Nanobody design against a DUF2383 domain-containing protein

A glutamate sat in the middle of the binding site on the target, a DUF2383 domain-containing protein from Fuerstiella marisgermanici. Its helix also presented an asparagine, a glutamine, a leucine and a run of alanines. All structures and binding effects described here were predicted by computer, and none was measured.

Target sequence: MNKQSNSLSGSPAGVAVPSLETELMACLKRQEQRYAAATAVIAELQQQGESGLQTGLNALQKHLGNIRVSGNEVQLAAAAHEASGQPQSPVLRAALAGQESRLKTFLEKINSLQSDFEAMKQRLQPQLDIDVTRHSMHKAYQRSMRTG

Starting nanobody: QVQLQESGGGLVQAGGSLRLSCAASGGTSSLNGMGWFRQAPGKEREFVAASSLDSGRTYYADSVRGRFTISRDNAKNTVYLEMNSLKPEDTAVYYCAAFRLGRGYISSSSKASFWGQGTQVTVSS

A model of the two together, with the target as the first chain:
Amino acid sequence: MNKQSNSLSGSPAGVAVPSLETELMACLKRQEQRYAAATAVIAELQQQGESGLQTGLNALQKHLGNIRVSGNEVQLAAAAHEASGQPQSPVLRAALAGQESRLKTFLEKINSLQSDFEAMKQRLQPQLDIDVTRHSMHKAYQRSMRTG
Amino acid sequence: QVQLQESGGGLVQAGGSLRLSCAASGGTSSLNGMGWFRQAPGKEREFVAASSLDSGRTYYADSVRGRFTISRDNAKNTVYLEMNSLKPEDTAVYYCAAFRLGRGYISSSSKASFWGQGTQVTVSS
């Protein structure tokens, strides 16, 4: 049977259920798409600078949440495949390696974005220091809360 | 600390059915999924089925696909394994397992982090 059906857990016997490899490959493809969307937002943030910053950061936060959810699905699908004792096909091994590389590249992009924000903050630092001496603000600890 | 409590095991004739339950308590917001493994005497523990606690996606070993159904009740943090068309080969100790949510973006794999004590299922011919 050559069907790639959208089988549900409540439909045993007589309904095609995708193999564990097929499920894992699907999870990896969805996660790849989520990384691509987040990467596009990072690029827009870096291009626009200060303009549109709040909207871009909100969009990035949403995409990071989507990446976390799809990452949890990849984790579970991979654990099921590993526990089944099935060997990894060459296609699956390549997909897993590709996703690992994609994650490393994405973390580099996040670090680059953080560096851009630090450079912006340093250009504004003299003005902020003057205001802080006249204003009893909770100091540096609150600045970390905008990076989440 | 996550604790897992299985119930529902027992003796059944071939072709029969059983329903296993596993309730999770303590720290359950840290869980990604829950599922079932089994171990027959002299064999390695093997995966049976798992369900995502977020999406409800289900995963089955080839040996049980079409005969077993995993389901969940999120309000009770409970998963069920409905086992139909049981065979003597299904005789094993069945263990509930839970998978911890991953941290960071580096790893795409996880292992079960929490285990129940197991419940015996015996299928007689």

Numbering is sequential along each chain. At the start, the binder's Ser52, Ser55 and Tyr59 in CDR2 hydrogen-bonded to that glutamate, target Glu73. CDR3 lay against target Ile67, Asn72, Leu76, Ala79 and Leu103, while framework Phe47 covered target Leu20, Ala80 and Ala83. Every change was made in the binder, on the best design so far, and judged against it.

The design with Ser110Asp was predicted to match the starting binder, which stayed in place. This CDR3 position went from brushing target Ala79 to brushing Gln75. The binder shifted and its Arg57 gained a salt bridge to target Glu73, without net benefit.

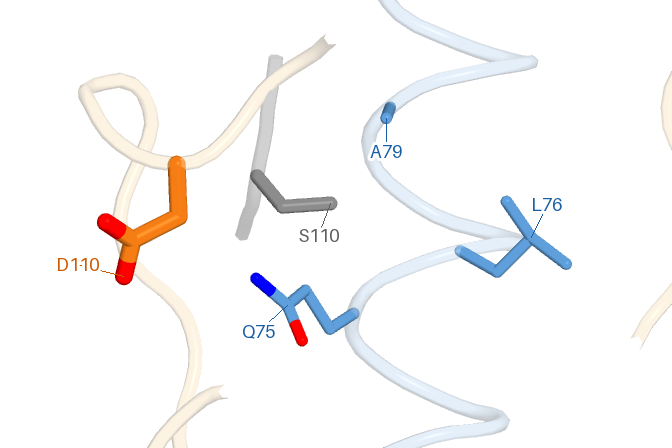
Ser110Asp beside target Gln75, Leu76 and Ala79, with the old side chain gray, the new one orange and target residues blue. Throughout, dashed lines are the polar contacts of just the one model drawn; some don't hold up in repeat predictions, and the text doesn't count them.

Arg100His appeared unfavorable to predicted binding and was dropped. The CDR3 arginine had grazed target Gln75, whereas histidine found no stable partner. The cost may have been indirect: the binder moved, its Asn32 lost a hydrogen bond to the backbone of target Asn72, and its Asp54 approached the like charge of target Glu73.

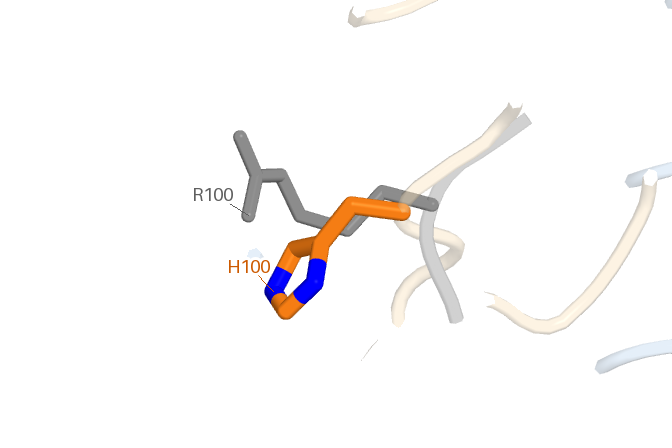
Arg100His, with no target residue near enough to be drawn.

When Leu101Phe was introduced, predicted binding improved, and the change was kept. Leucine at this CDR3 position had rested on target Asn72, while the ring also reached Gln75 and Leu76. Covering more of the helix probably outweighed the loss of hydrogen bonds from binder Asn32 and Gly102.

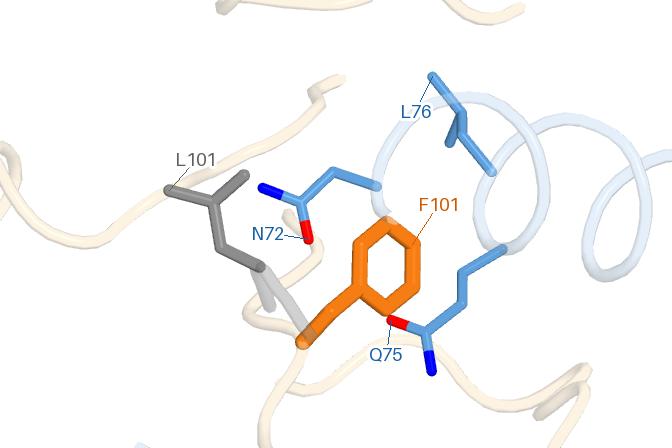
Leu101Phe with target Asn72, Gln75 and Leu76.

Tyr59Leu/Arg103Leu was a non-event for modelled binding and was not adopted. Leu59 retained the tyrosine's packing against target Glu23, Leu76 and Ala77, but not its hydrogen bond to Glu73. In CDR3, Leu103 only skimmed the target's C-terminal tail, where arginine had lain along Met145, Arg146 and Thr147. New contact between binder Ala50 and target Leu76 may have compensated.

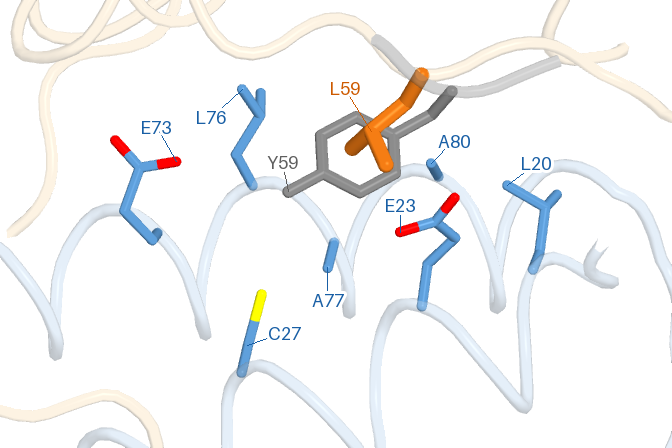
Tyr59Leu among target residues including Glu23, Glu73, Leu76 and Ala77.

With Ser55Asn/Arg57Tyr, the modelled complex seemed far more loosely bound, and the pair was discarded. Asn55 still hydrogen-bonded to target Glu73, and Tyr57 met target Arg30 without the former charge repulsion. However, the binder shifted and its Ser52 lost the bond to Glu73. Disturbing the groups around that glutamate, including a positive charge, was a plausible cause.

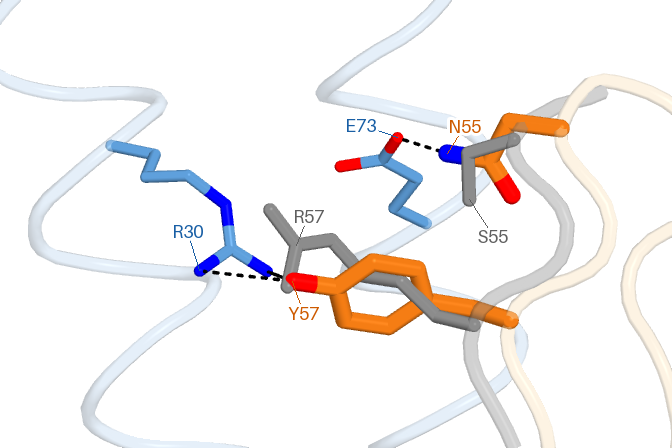
Ser55Asn/Arg57Tyr with target Arg30 and Glu73.

As for Ser109Ala, predicted binding stayed put, and so did the best design so far. The CDR3 serine had only skirted target Gln75, Ala79 and Glu82, and alanine remained lightly against Glu82, suggesting that the hydroxyl contributed little.

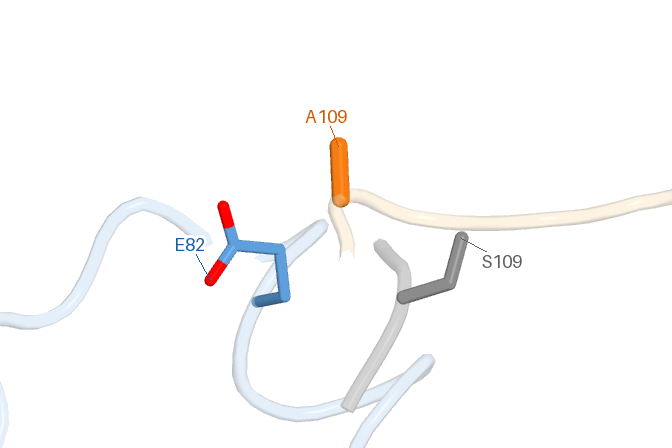
Ser109Ala beside target Glu82.

Gly102Asp/Arg103Lys was computed to bind about as well as the best design so far and was set aside. Asp102 made only glancing contact with target Arg143, and Lys103 gave up the arginine's packing on the tail and its backbone hydrogen bond to target Arg146. Those tail contacts therefore looked dispensable.

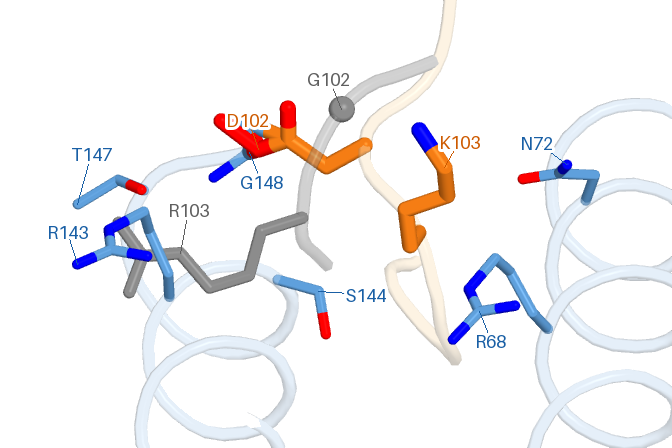
Gly102Asp/Arg103Lys near target Arg68, Asn72, Arg143 and Thr147, with the old binder laid onto the new pose.

Asn32Asp/Arg103Ile/Ser109Ala seemed strongly unfavorable to predicted binding and was rejected. In CDR1, Asp32 kept its packing against target Asn72 and added a hydrogen bond to it and a salt bridge to Arg68. But Ile103 left the tail, Ala109 merely grazed target Gln75, and the shifted binder lost contacts from Phe37 to target Ala83 and from Ser110 to target Glu82. Since Ala109 and other replacements of Arg103 had been tolerated, Asp32 was a suspect, though it was not tested alone.

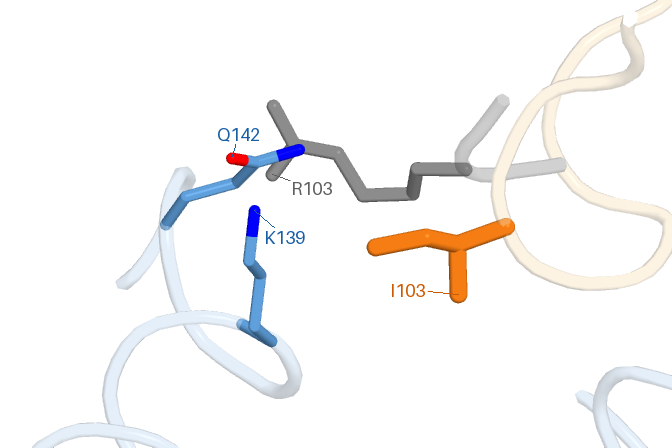
Arg103Ile near target Lys139 and Gln142, with the old binder laid onto the new pose.

Introducing Asp54Leu weakened predicted binding greatly, so the aspartate stayed. This CDR2 residue had hydrogen-bonded to target Asn72 despite lying near the negative Glu73. With leucine, the binder could not be placed reliably, which suggested that a polar side chain here mattered more than relief from repulsion.

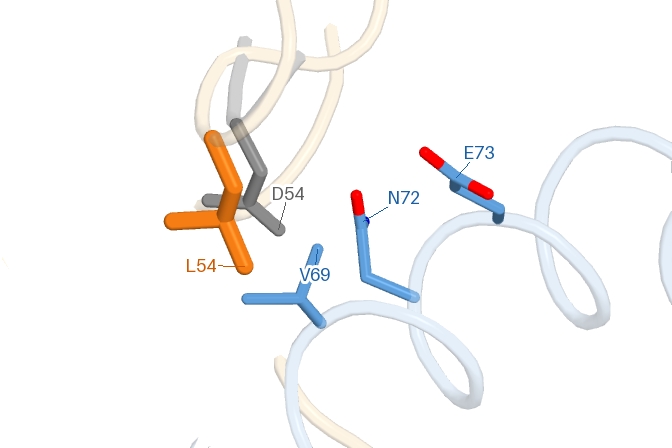
Asp54Leu with target Val69, Asn72 and Glu73.

Phe101Tyr/Gly102His amounted to a loss for computed binding and was left behind. Tyr101 held on to target Asn72 but no longer covered Gln75 or Leu76, while His102 settled against Gln75. Binder Asp62 also lost its hydrogen bond to target Gln86. Either the added hydroxyl or the bulkier neighbor could have displaced the ring.

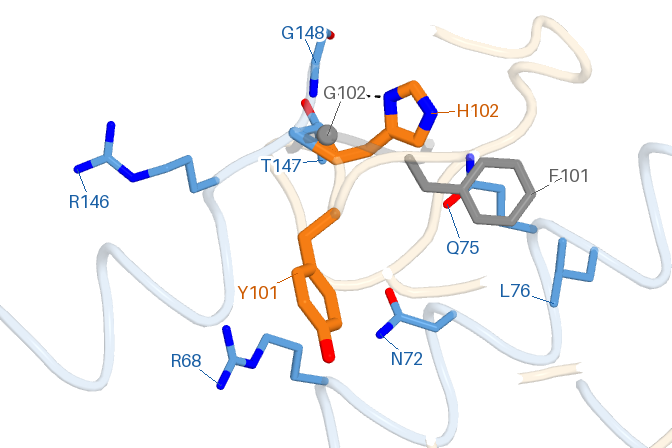
Phe101Tyr/Gly102His with target residues including Arg68, Asn72, Gln75 and Leu76.

With Asp54Asn/Ser55Arg/Arg103Asn, the predicted complex seemed about as tightly bound, and nothing was carried forward. Asn54 lost the hydrogen bond to target Asn72, and Arg55 leaned on target Glu73 instead of bonding to it, near the like charge of target Arg34. Asn103 moved to target Ser136 and Ala140. Position 54 could apparently spare its charge when it remained polar, at least in this combination.

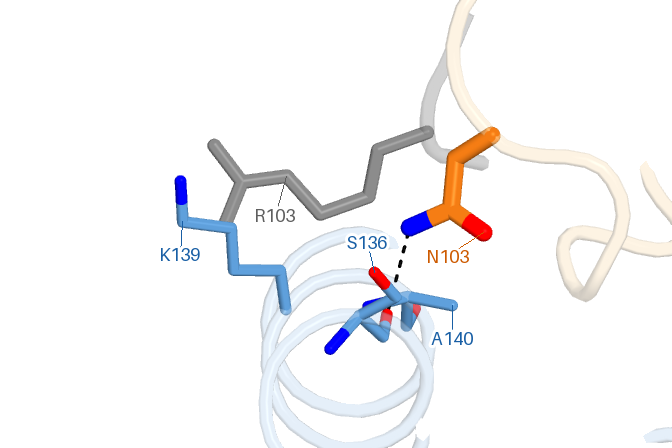
Arg103Asn near target Ser136, Lys139 and Ala140, with the old binder laid onto the new pose.

For Gly102Ser/Gly104Asn/Ser107Asn, modelled binding held level, and the changes were not retained. Ser102 still brushed target Gln75, Asn104 lost the glycine's backbone hydrogen bond to it, and Asn107 had no lasting contact. Binder Tyr105 came to rest on that glutamine, perhaps balancing the loss.

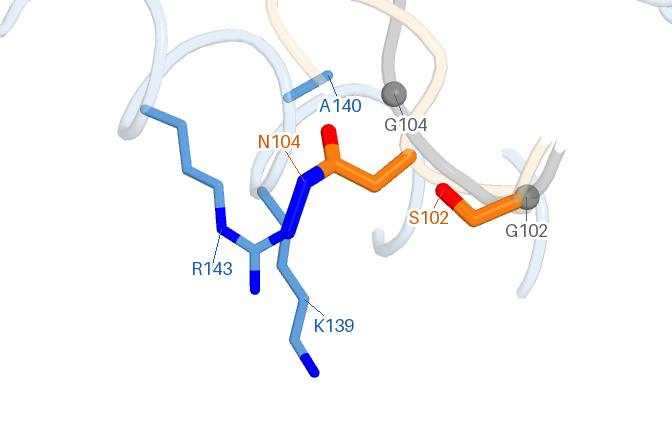
Gly102Ser/Gly104Asn near target Lys139, Ala140 and Arg143, with the old binder laid onto the new pose.

Ser52Val/Ser109Ala was predicted to outperform the best design so far, and both changes joined Phe101. Val52 traded a hydrogen bond to target Glu73 for packing against Asn72, Glu73 and Leu76. Around it, binder Ala50 closed onto target Leu76, and binder Ser55 and Arg57 onto target Glu73. Ala109 made no stable contact and had been neutral alone, so the gain probably came from valine giving CDR2 a snugger fit.

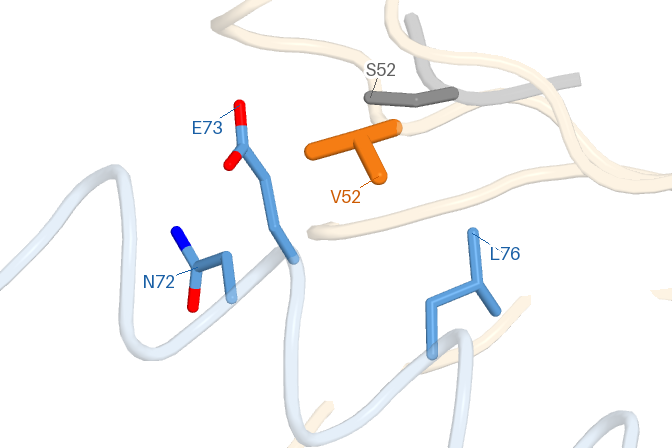
Ser52Val with target Asn72, Glu73 and Leu76.

Ser51Trp/Asp54Met/Ile106Tyr appeared highly unfavorable to computed binding and was dropped. Previously, Ser51 had grazed target Leu76, Asp54 had engaged target Val69 and Asn72, and Ile106 had lain against target Val74 and Gln99. No dependable arrangement emerged with the larger residues, so contacts could not explain the result, although a hydrophobic residue at 54 again accompanied a large loss.

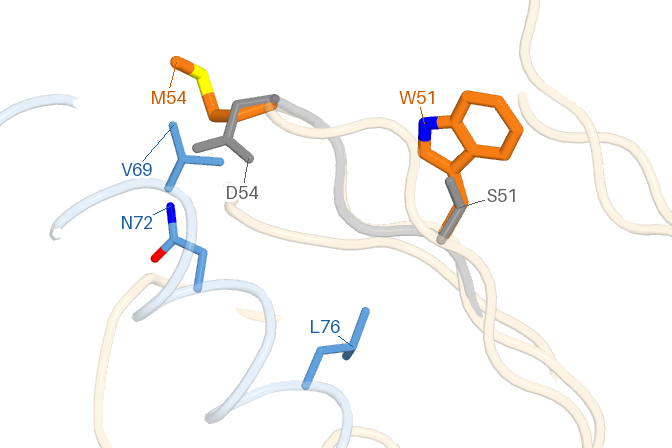
Ser51Trp/Asp54Met near target Val69, Asn72 and Leu76, with the variant laid onto the earlier design's pose.

Once Tyr59Ile was introduced, predicted binding weakened, so tyrosine remained. Isoleucine still reached target Leu76 and Ala77 but lost Glu23, Cys27 and the hydrogen bond to the Glu73 backbone. Leucine, tolerated in an earlier combination, had also lacked a hydrogen bond but had kept Glu23. Reach and shape thus seemed more important than the hydroxyl.

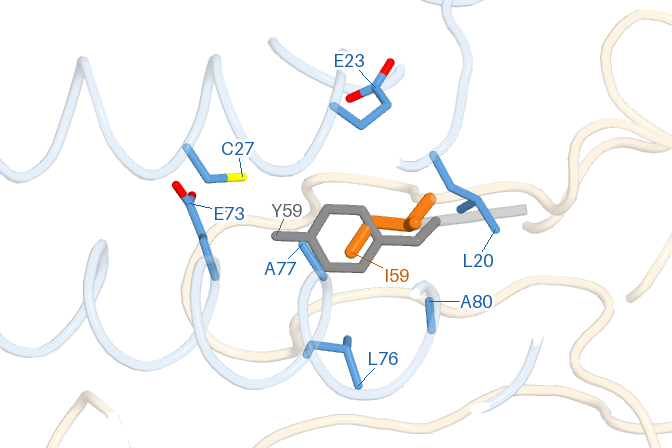
Tyr59Ile among target residues including Glu23, Cys27, Glu73, Leu76 and Ala77.

Ser110Gly made little difference to expected binding and was not adopted from this design. Serine had sat against target Ala79, whereas glycine only skimmed Gln75 and Ala79 as the binder shifted. That side-chain contact was apparently worth little.

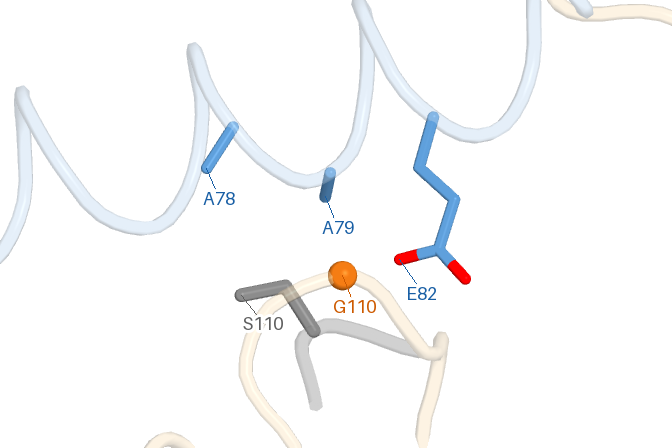
Ser110Gly near target Ala78, Ala79 and Glu82, with the old binder laid onto the new pose.

With Gly102Pro/Ser107Pro/Ser110Gly, the modelled complex seemed more tightly bound, and all three changes were kept. Pro107 pressed against target Gln99 and Glu100, where serine had hardly made contact, while Pro102 only grazed target Arg68. The backbones of binder Gly110 and Arg103 hydrogen-bonded to target Gln75, and binder Ala109 settled onto target Ala78 and Ala79. The prolines may have stiffened CDR3 in a suitable shape. Gly110 had been neutral alone, but the roles within the combination were not separated.

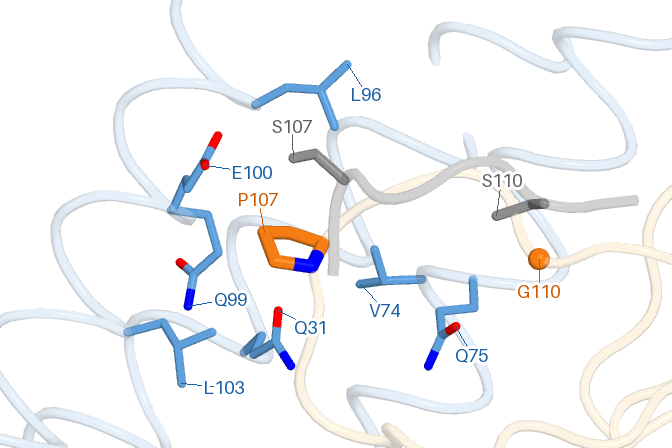
Ser107Pro/Ser110Gly with target residues including Val74, Gln75, Gln99 and Glu100.

On Ser55Asp/Tyr105Phe, the prediction was that binding fell sharply, and the pair was discarded. Ser55 had hydrogen-bonded to target Glu73, and Tyr105 had covered target Ile67, Arg68 and Leu103. The variant had no trustworthy placement. Repulsion between Asp55 and the target glutamate was a likely cause, though loss of the tyrosine hydroxyl could not be excluded.

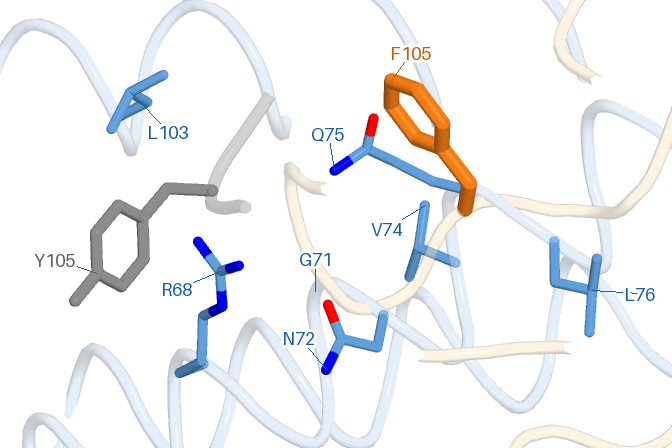
Tyr105Phe near target Arg68, Gly71, Val74 and Leu103, with the variant laid onto the earlier design's pose.

The best design overall carried Ser52Val/Leu101Phe/Gly102Pro/Ser107Pro/Ser109Ala/Ser110Gly. It was predicted to bind far better than the start, with a confidently modelled interface.

Final sequence: QVQLQESGGGLVQAGGSLRLSCAASGGTSSLNGMGWFRQAPGKEREFVAASVLDSGRTYYADSVRGRFTISRDNAKNTVYLEMNSLKPEDTAVYYCAAFRFPRGYIPSAGKASFWGQGTQVTVSS

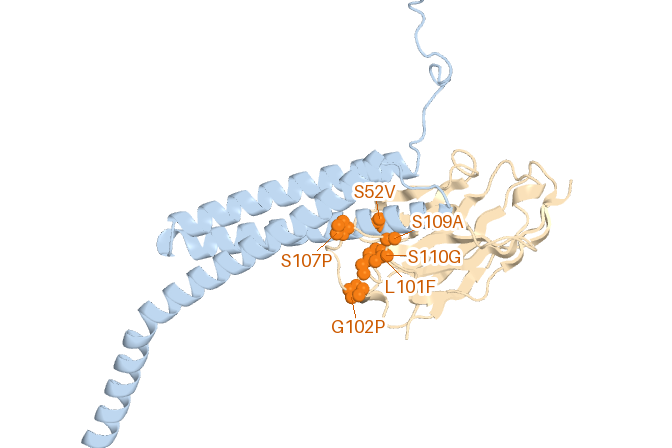
The whole final complex, with the target pale blue, the binder pale orange and side chains that differ from the start as orange spheres.

Overall, the predictions favored close nonpolar packing on the target helix from Asn72 to Leu76, supplied by a compact valine at binder position 52 and a phenylalanine at 101. Beside these they favored a polar residue at 54, a hydrogen-bond donor at 55 and arginine at 57 facing target Glu73, and a side chain at 59 long enough to reach target Glu23. In CDR3, they favored prolines at 102 and 107 together with small residues at 109 and 110, which let the backbone meet target Gln75. Binder Phe47, Asp62, Arg65 and Tyr105 held the edges of the site, while contacts with the target's tail seemed to add little.

The predictions argued against hydrophobic residues at binder position 54, isoleucine at 59 and histidine at 100. On evidence from combined changes only, they also disfavored aspartate at 32 or 55, Ser55Asn/Arg57Tyr and Phe101Tyr/Gly102His.